Mutating a minibinder against the Para-Rep C2 endonuclease domain

The target is the Rep endonuclease domain of Para-Rep C2, from Milk vetch dwarf C2 alphasatellite.

Target sequence: MASKRWCFTLNYKTALERETFISLFSRDELNYFVCGDEIAPTTGQKHLQGYVSMKKLIRLGGLKKKFGSIAHWEIAKGDDFQNRDYCTKETLIAEIGAP

Starting binder sequence: MRIPTPDEALERMSPEAAEAAFRQLLGEPDPDAAELGRLLRRGPRSPEGRERFIRVFRRLAMKVLERYRAAQ

Here is the predicted structure of the unmutated complex.
Amino acid sequence: MASKRWCFTLNYKTALERETFISLFSRDELNYFVCGDEIAPTTGQKHLQGYVSMKKLIRLGGLKKKFGSIAHWEIAKGDDFQNRDYCTKETLIAEIGAP
Amino acid sequence: MRIPTPDEALERMSPEAAEAAFRQLLGEPDPDAAELGRLLRRGPRSPEGRERFIRVFRRLAMKVLERYRAAQ
């Protein structure tokens, strides 16, 4: 399935992993991007919770080519505002554009 | 420390600093790091030039991710 709008999660251990993954996103390719940093309450696992609206339709395989295979991707439901609220429920660590 | 976004790199990094940072993060010379330096030195003058810069930058960043996740 192709979509312009995707949610992602990324489990990470180090700040380098987190910041390097965020560095993959460019305003040239997207309309909106937002990402929060969260800690799973049960396990203590640190993860990114993010949302991206791409300028062009993209399939999962295309996302993996651009952003690697380390994040989990799902086609987004809801609008930019709803996804921003969800992604930033704990923190806001990166944002490109506006909803 | 922190890897800039490609947008930040285009605006703020010197060619020498960008090449050196990725070479250090990868632990070895890398042809994409040298190419990134060349692209920054010339400056992207067209949408196609910016697109090439982003592709090279992303390839380097993914190599860094793979290296540091494998080092666990």

All structures and binding outcomes here are predictions, with no experimental measurements behind them.

Round 1 takes the starting binder as its template and makes Q72R, at a terminal glutamine that rests against target K13. Predicted affinity is essentially unchanged. The arginine keeps that contact while bringing two positive charges together, which a flexible chain end can probably accommodate. The template changes only when a mutation comes out ahead, so Q72 stays.

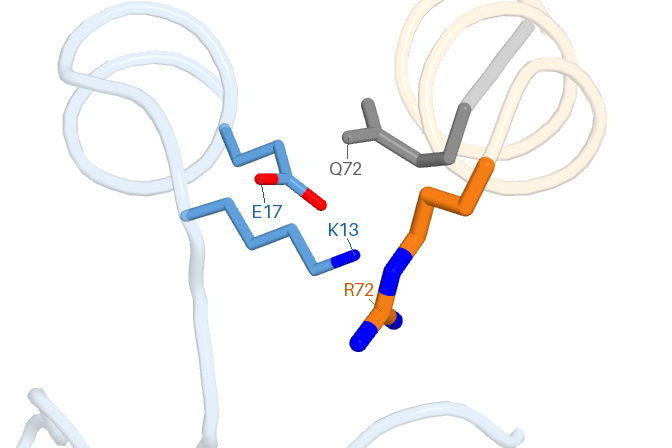
Q72R beside target K13 and E17, with the old side chain in gray, the new one in orange and target residues in blue. The close-ups each come from a single predicted structure, whose polar contacts are dashed; the discussion ignores those that don't recur across predictions.

Round 2 makes L65K in the binder's fourth helix, where the leucine nestles among target E17, T20, F21 and I70. Predicted affinity falls sharply, and the binder can no longer be placed reliably on the target. The likely cause is the cost of burying a charge against the nonpolar F21 and I70.

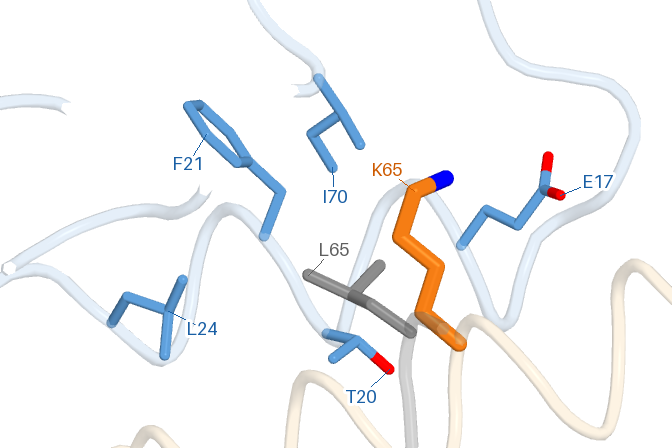
L65K with target E17, T20, F21, L24 and I70.

Round 3 tries T5S in the binder's opening loop, where the threonine only grazes target S23 and F25. The prediction is level with the template. Serine grazes the same residues, so the threonine's methyl group appears to contribute little.

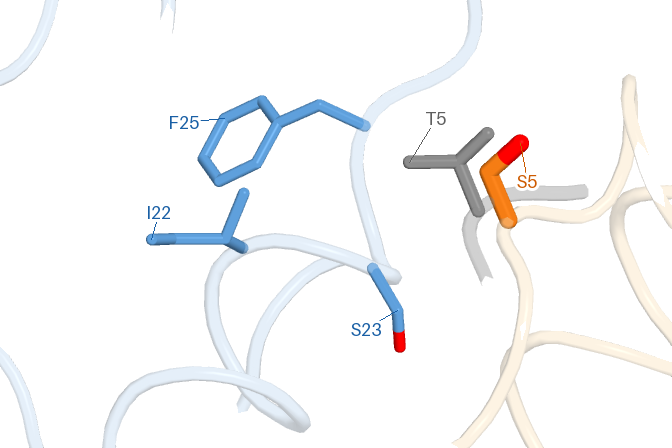
T5S with target I22, S23 and F25.

In round 4, A61Y replaces a fourth-helix alanine that lies just within reach of target T20, S23 and L24. The variant comes out behind in the prediction. Tyrosine presses against T20 and S23, but binder I3 loses target L16 and S23, and binder P6 loses target S26. Although other contacts form, the ring may wedge part of the opening loop away.

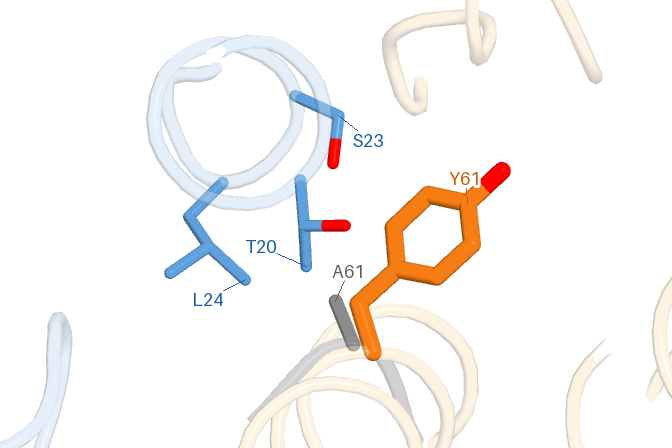
A61Y with target T20, S23 and L24.

Round 5 makes D7Y in the first helix. The aspartate hydrogen bonds to target S26 and the backbone of R27, close to the similarly charged D28. Predicted affinity falls, and no dependable bound arrangement emerges. Either the loss of those bonds or the bulk of the ring could be responsible.

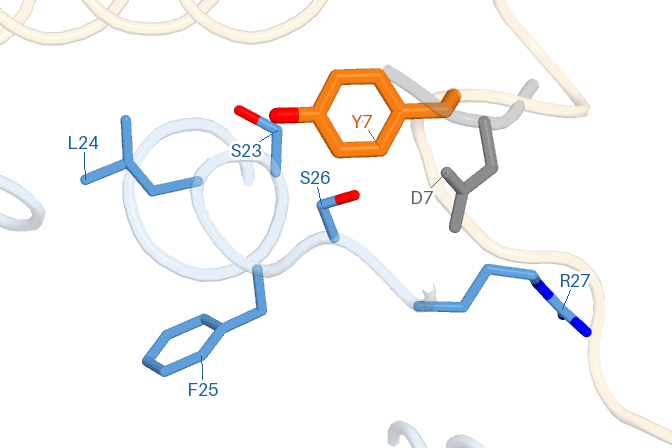
D7Y with target S23, L24, F25, S26 and R27.

Round 6 tests R69L in the fourth helix. The arginine forms a salt bridge with target E17, lies against E17 and I70, and hydrogen bonds to the backbone of target N11. The variant comes out slightly behind in the prediction. Leucine preserves the packing but neither polar interaction, suggesting that the charged tip adds a modest benefit.

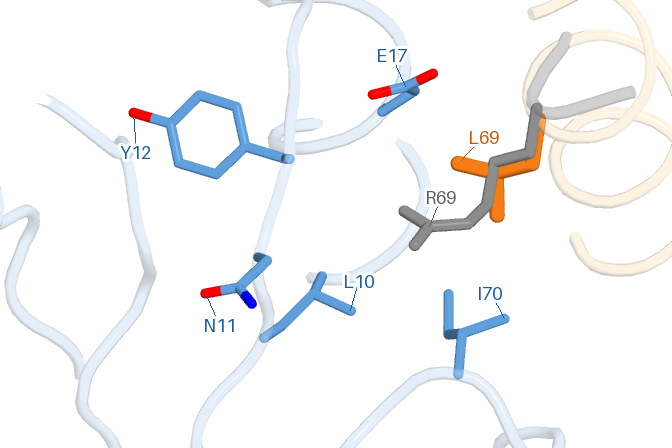
R69L with target L10, N11, Y12, E17 and I70.

Round 7 returns to the glutamine beside target K13 with Q72E. Predicted affinity holds steady. Glutamate gains a salt bridge to K13 but also approaches the negative charge of target E17, and the two effects may cancel.

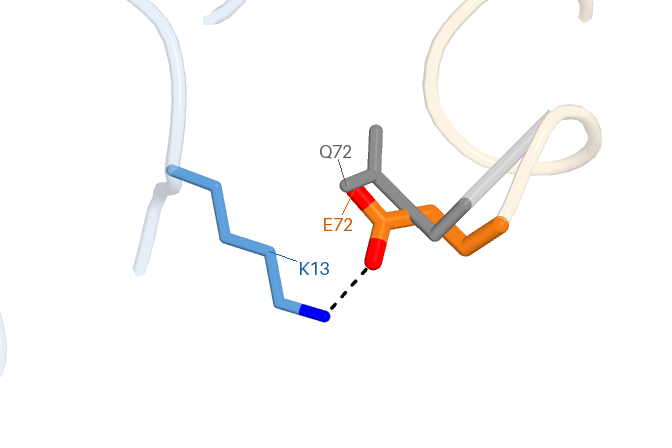
Q72E with target K13.

Round 8 introduces M62E in the fourth helix, where methionine lies across target L24, K66 and F67. This design comes out far behind in the prediction, with no trustworthy placement of the binder. In this template the side chain probably sits in surroundings too nonpolar for a carboxylate.

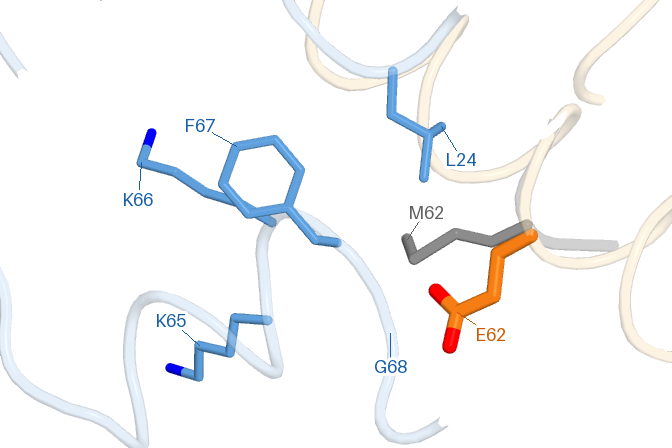
M62E with target L24, K65, K66, F67 and G68.

In round 9, F57Y adds a hydroxyl to a fourth-helix ring that brushes target S23. Predicted affinity probably falls. The tyrosine makes no closer contact, and binder R58 loses its hydrogen bond to the backbone of target K66, but salt bridges appear elsewhere. The contacts offer no clear explanation.

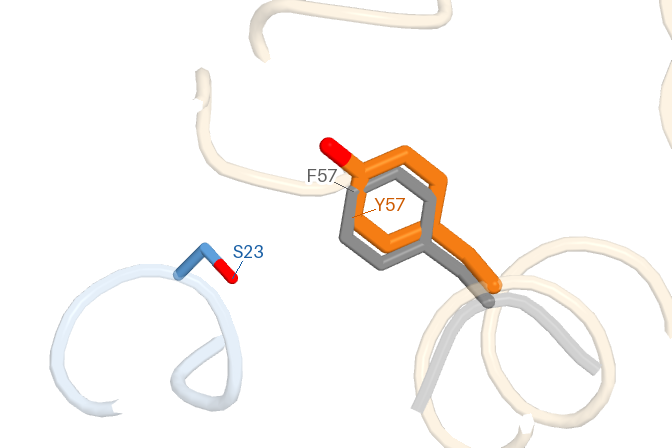
F57Y with target S23.

Round 10 makes D7E, lengthening the aspartate that bonds to target S26 and the R27 backbone. The prediction hardly moves. Glutamate keeps both hydrogen bonds, leans on both residues and remains near target D28, so it seems to do much the same job.

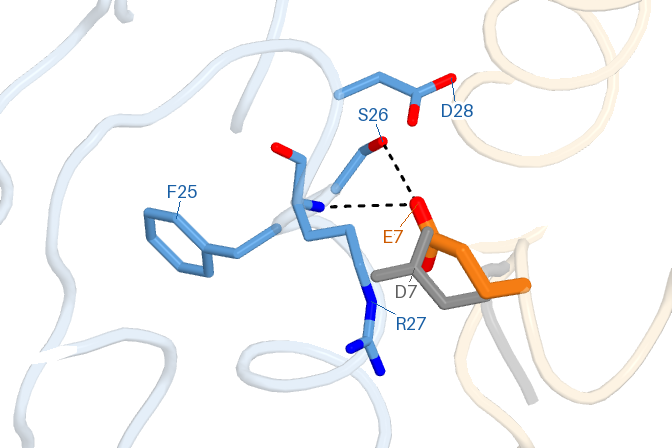
D7E with target F25, S26, R27 and D28.

Round 11 tries R58F in the fourth helix. The arginine hydrogen bonds to the backbones of target L24 and K66, rests against K66 despite their shared charge, and forms a salt bridge with target E29. Predicted affinity stays about the same. The binder, however, sits differently, with the phenylalanine against target T20, S23 and L24. New packing may offset the lost polar bonds, but the tie does not show that the two residues are interchangeable in one pose.

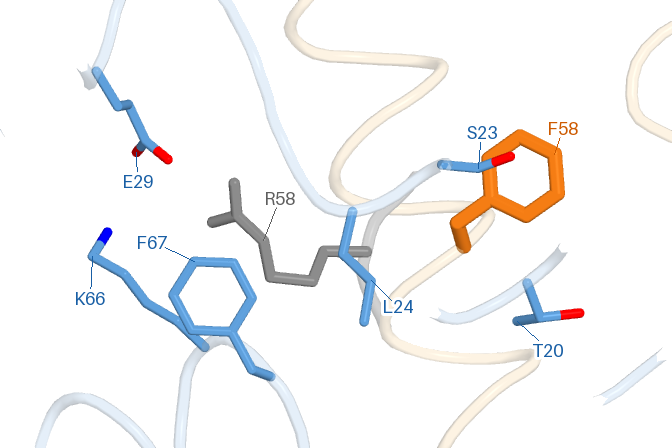
R58F with target T20, S23, L24, E29, K66 and F67.

In round 12, V64I enlarges a fourth-helix valine that touches target T20. The two designs come out even in the prediction. Isoleucine touches the same threonine, and its extra carbon apparently finds little to do.

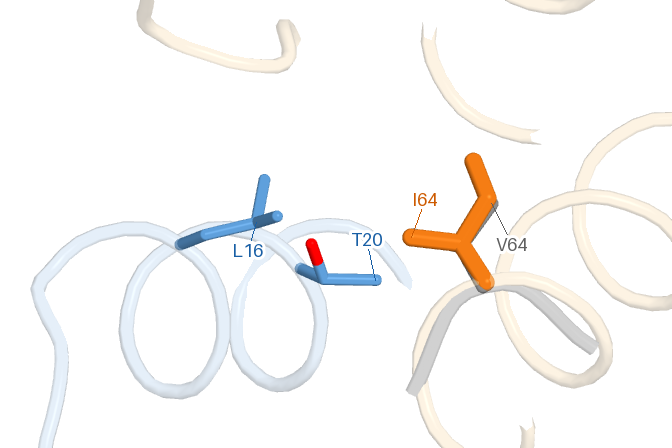
V64I with target L16 and T20.

Round 13 makes D7T, again replacing the aspartate bonded to target S26 and R27. There is no appreciable change in predicted affinity. Threonine loses both hydrogen bonds and scarcely reaches R27. Those bonds therefore look dispensable, which makes bulk the more plausible explanation for the D7Y result.

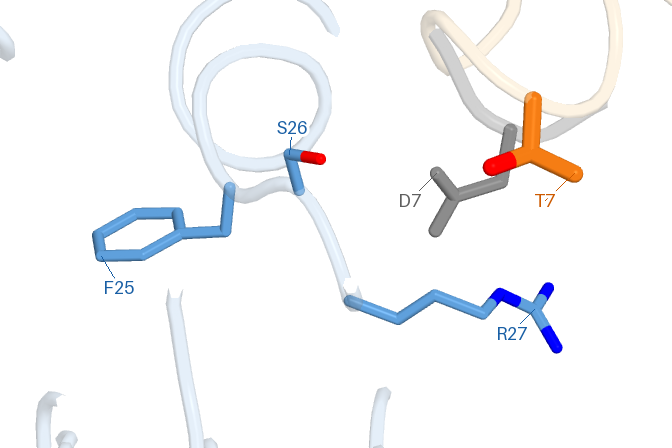
D7T with target F25, S26 and R27.

Round 14 introduces Y68E in the fourth helix, where the tyrosine leans on target L16. Predicted affinity rises greatly, and this design becomes the template. Glutamate hydrogen bonds to target T14 and fits against T14, L16 and E17, while binder V64 gains contact with L16. A slimmer side chain with a hydrogen bond acceptor probably suits this spot better than a ring, even with the acidic E17 nearby.

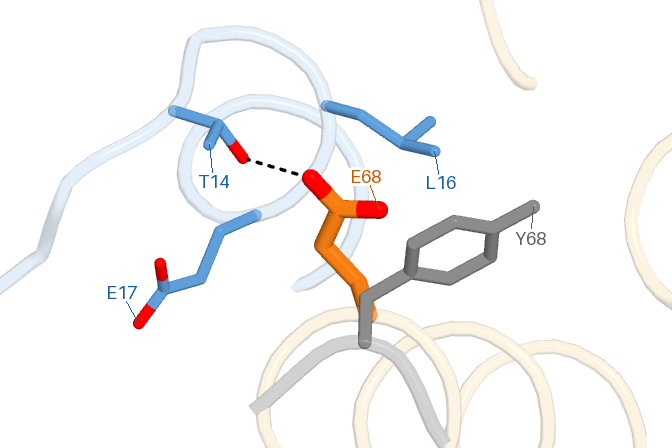
Y68E with target T14, L16 and E17.

Round 15 adds P6A at the start of the first helix, where proline sits against target S26. The variant comes out ahead in the prediction, and the template now carries P6A/Y68E. The alanine's backbone hydrogen bonds to the backbone of target S23, while binder T5 settles against S23 and binder D7 against S26. Proline has no amide hydrogen to donate, so supplying one probably lets this segment dock more closely.

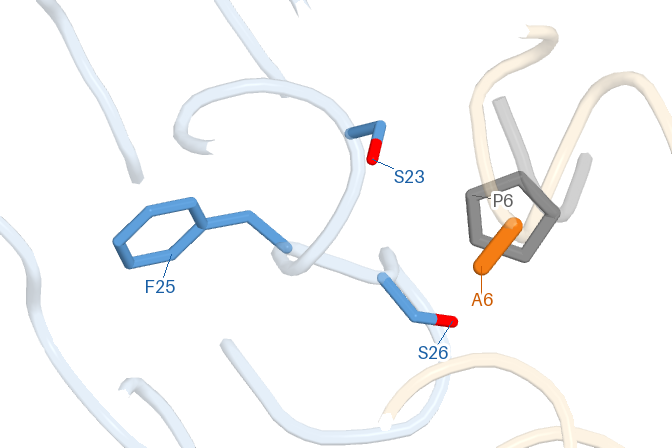
P6A with target S23, F25 and S26.

Round 16 tests T5Y at the loop threonine that now contacts target S23. Predicted affinity is little altered, and T5 stays. Tyrosine hydrogen bonds to target E19 and spreads over E19, I22 and S23, while binder E68 loses touch with target E17. A wider footprint does not by itself improve the prediction.

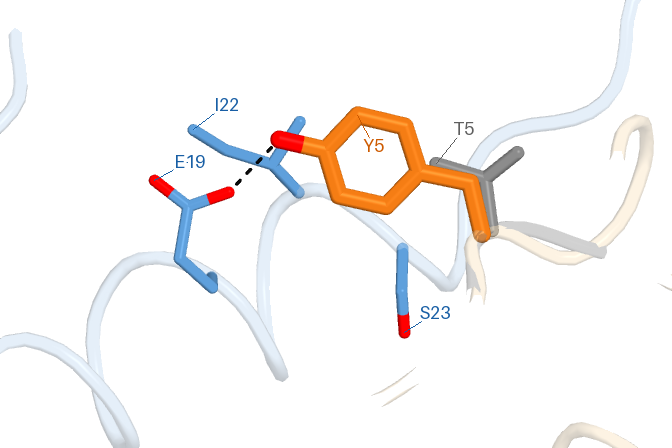
T5Y with target E19, I22 and S23.

Round 17 makes M1W at the binder's first residue, which has no lasting contact with the target. The prediction is a tie, and M1 stays. Tryptophan finds no stable partner either, probably because this end of the chain is mobile.

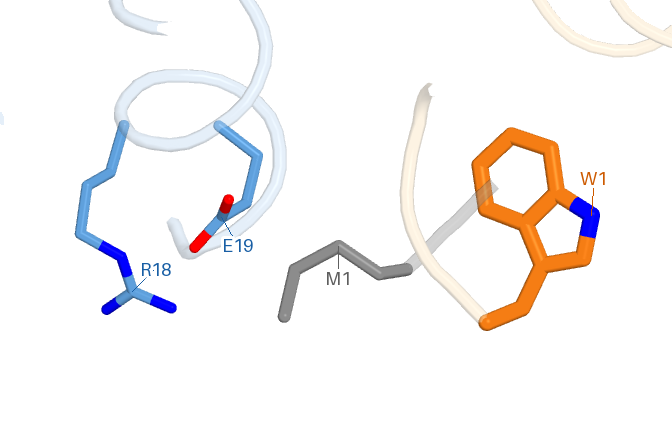
M1W with target R18 and E19.

Round 18 applies M62E to the P6A/Y68E template, in which the methionine touches only target F67. Predicted affinity rises slightly, and the mutation joins the template. Glutamate hydrogen bonds to the backbone of target G68. The same mutation came out far behind in round 8, when the methionine also lay against target L24 and K66. The intervening mutations may have left this position less enclosed, or anchored the binder well enough to tolerate the exchange, though neither can be singled out.

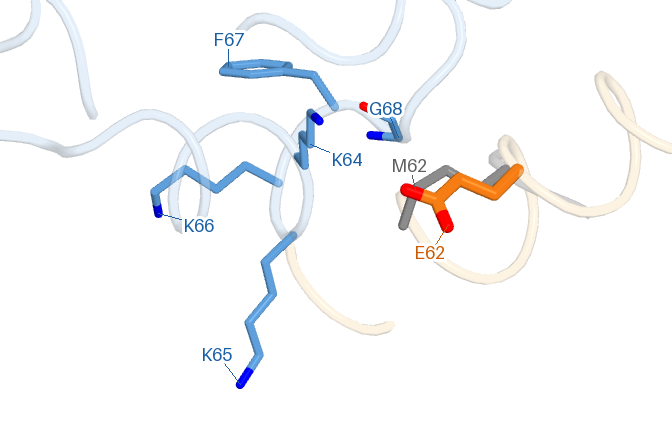
M62E with target K64, K65, K66, F67 and G68.

Round 19 makes A6P, replacing the alanine whose backbone bonds to target S23. Predicted affinity falls steeply, and A6 stays. Proline only skims target S23, F25 and S26, and the backbone bond disappears. Binder I3, T5 and D7 also lose their packing against target E19, S23 and S26, respectively. The reversal supports the inference that a free backbone NH here holds the surrounding segment in place.

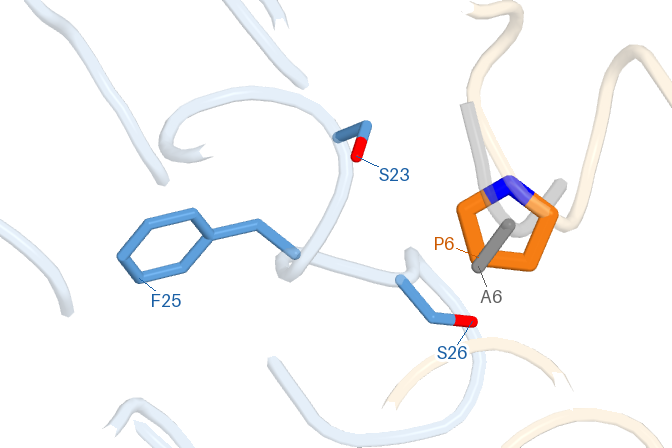
A6P with target S23, F25 and S26.

The best design overall carries P6A/M62E/Y68E. It comes out far ahead of the starting binder in the prediction, with a confidently modelled interface.

Final binder sequence: MRIPTADEALERMSPEAAEAAFRQLLGEPDPDAAELGRLLRRGPRSPEGRERFIRVFRRLAEKVLERERAAQ

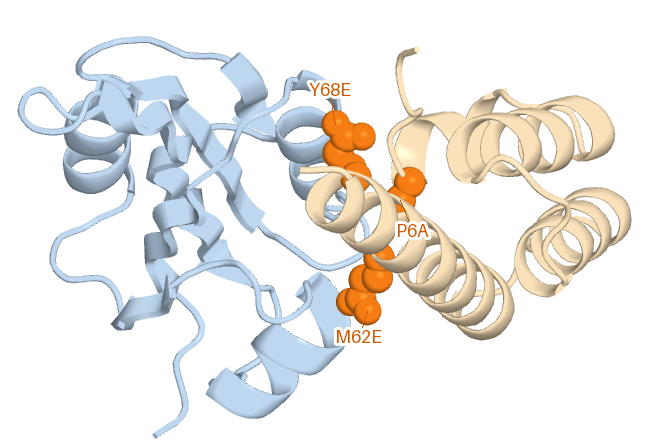
The whole final complex, with the target in pale blue, the binder in pale orange and the side chains that differ from the start as orange spheres.

Against this target, the predictions favor a binder whose fourth helix has a nonpolar center flanked by polar contacts. Binder L65 covers target E17, T20 and I70, while valine at position 64 covers target L16 and T20, and a small residue suits position 61. Glutamate is strongly preferred to tyrosine at position 68, where it bonds to target T14, and arginine is mildly preferred to leucine at 69, opposite target E17. Binder R50 and R58 pair with target D28 and E29, although R50 is untested and R58 can give way to phenylalanine in a different pose.

Near the binder's other end, the predictions favor a residue at position 6, such as alanine, whose backbone can donate a hydrogen bond to target S23. Position 7 accepts aspartate, glutamate or threonine, and positions 1, 5 and 72 are indifferent to the mutations tried. The predictions argue against proline at 6, lysine at 65, and tyrosine at 7, 61 and probably 57. Position 62 depends on its setting: methionine is much preferred in the starting binder, whereas glutamate, reaching the backbone of target G68, has a slight predicted edge once P6A/Y68E is in place.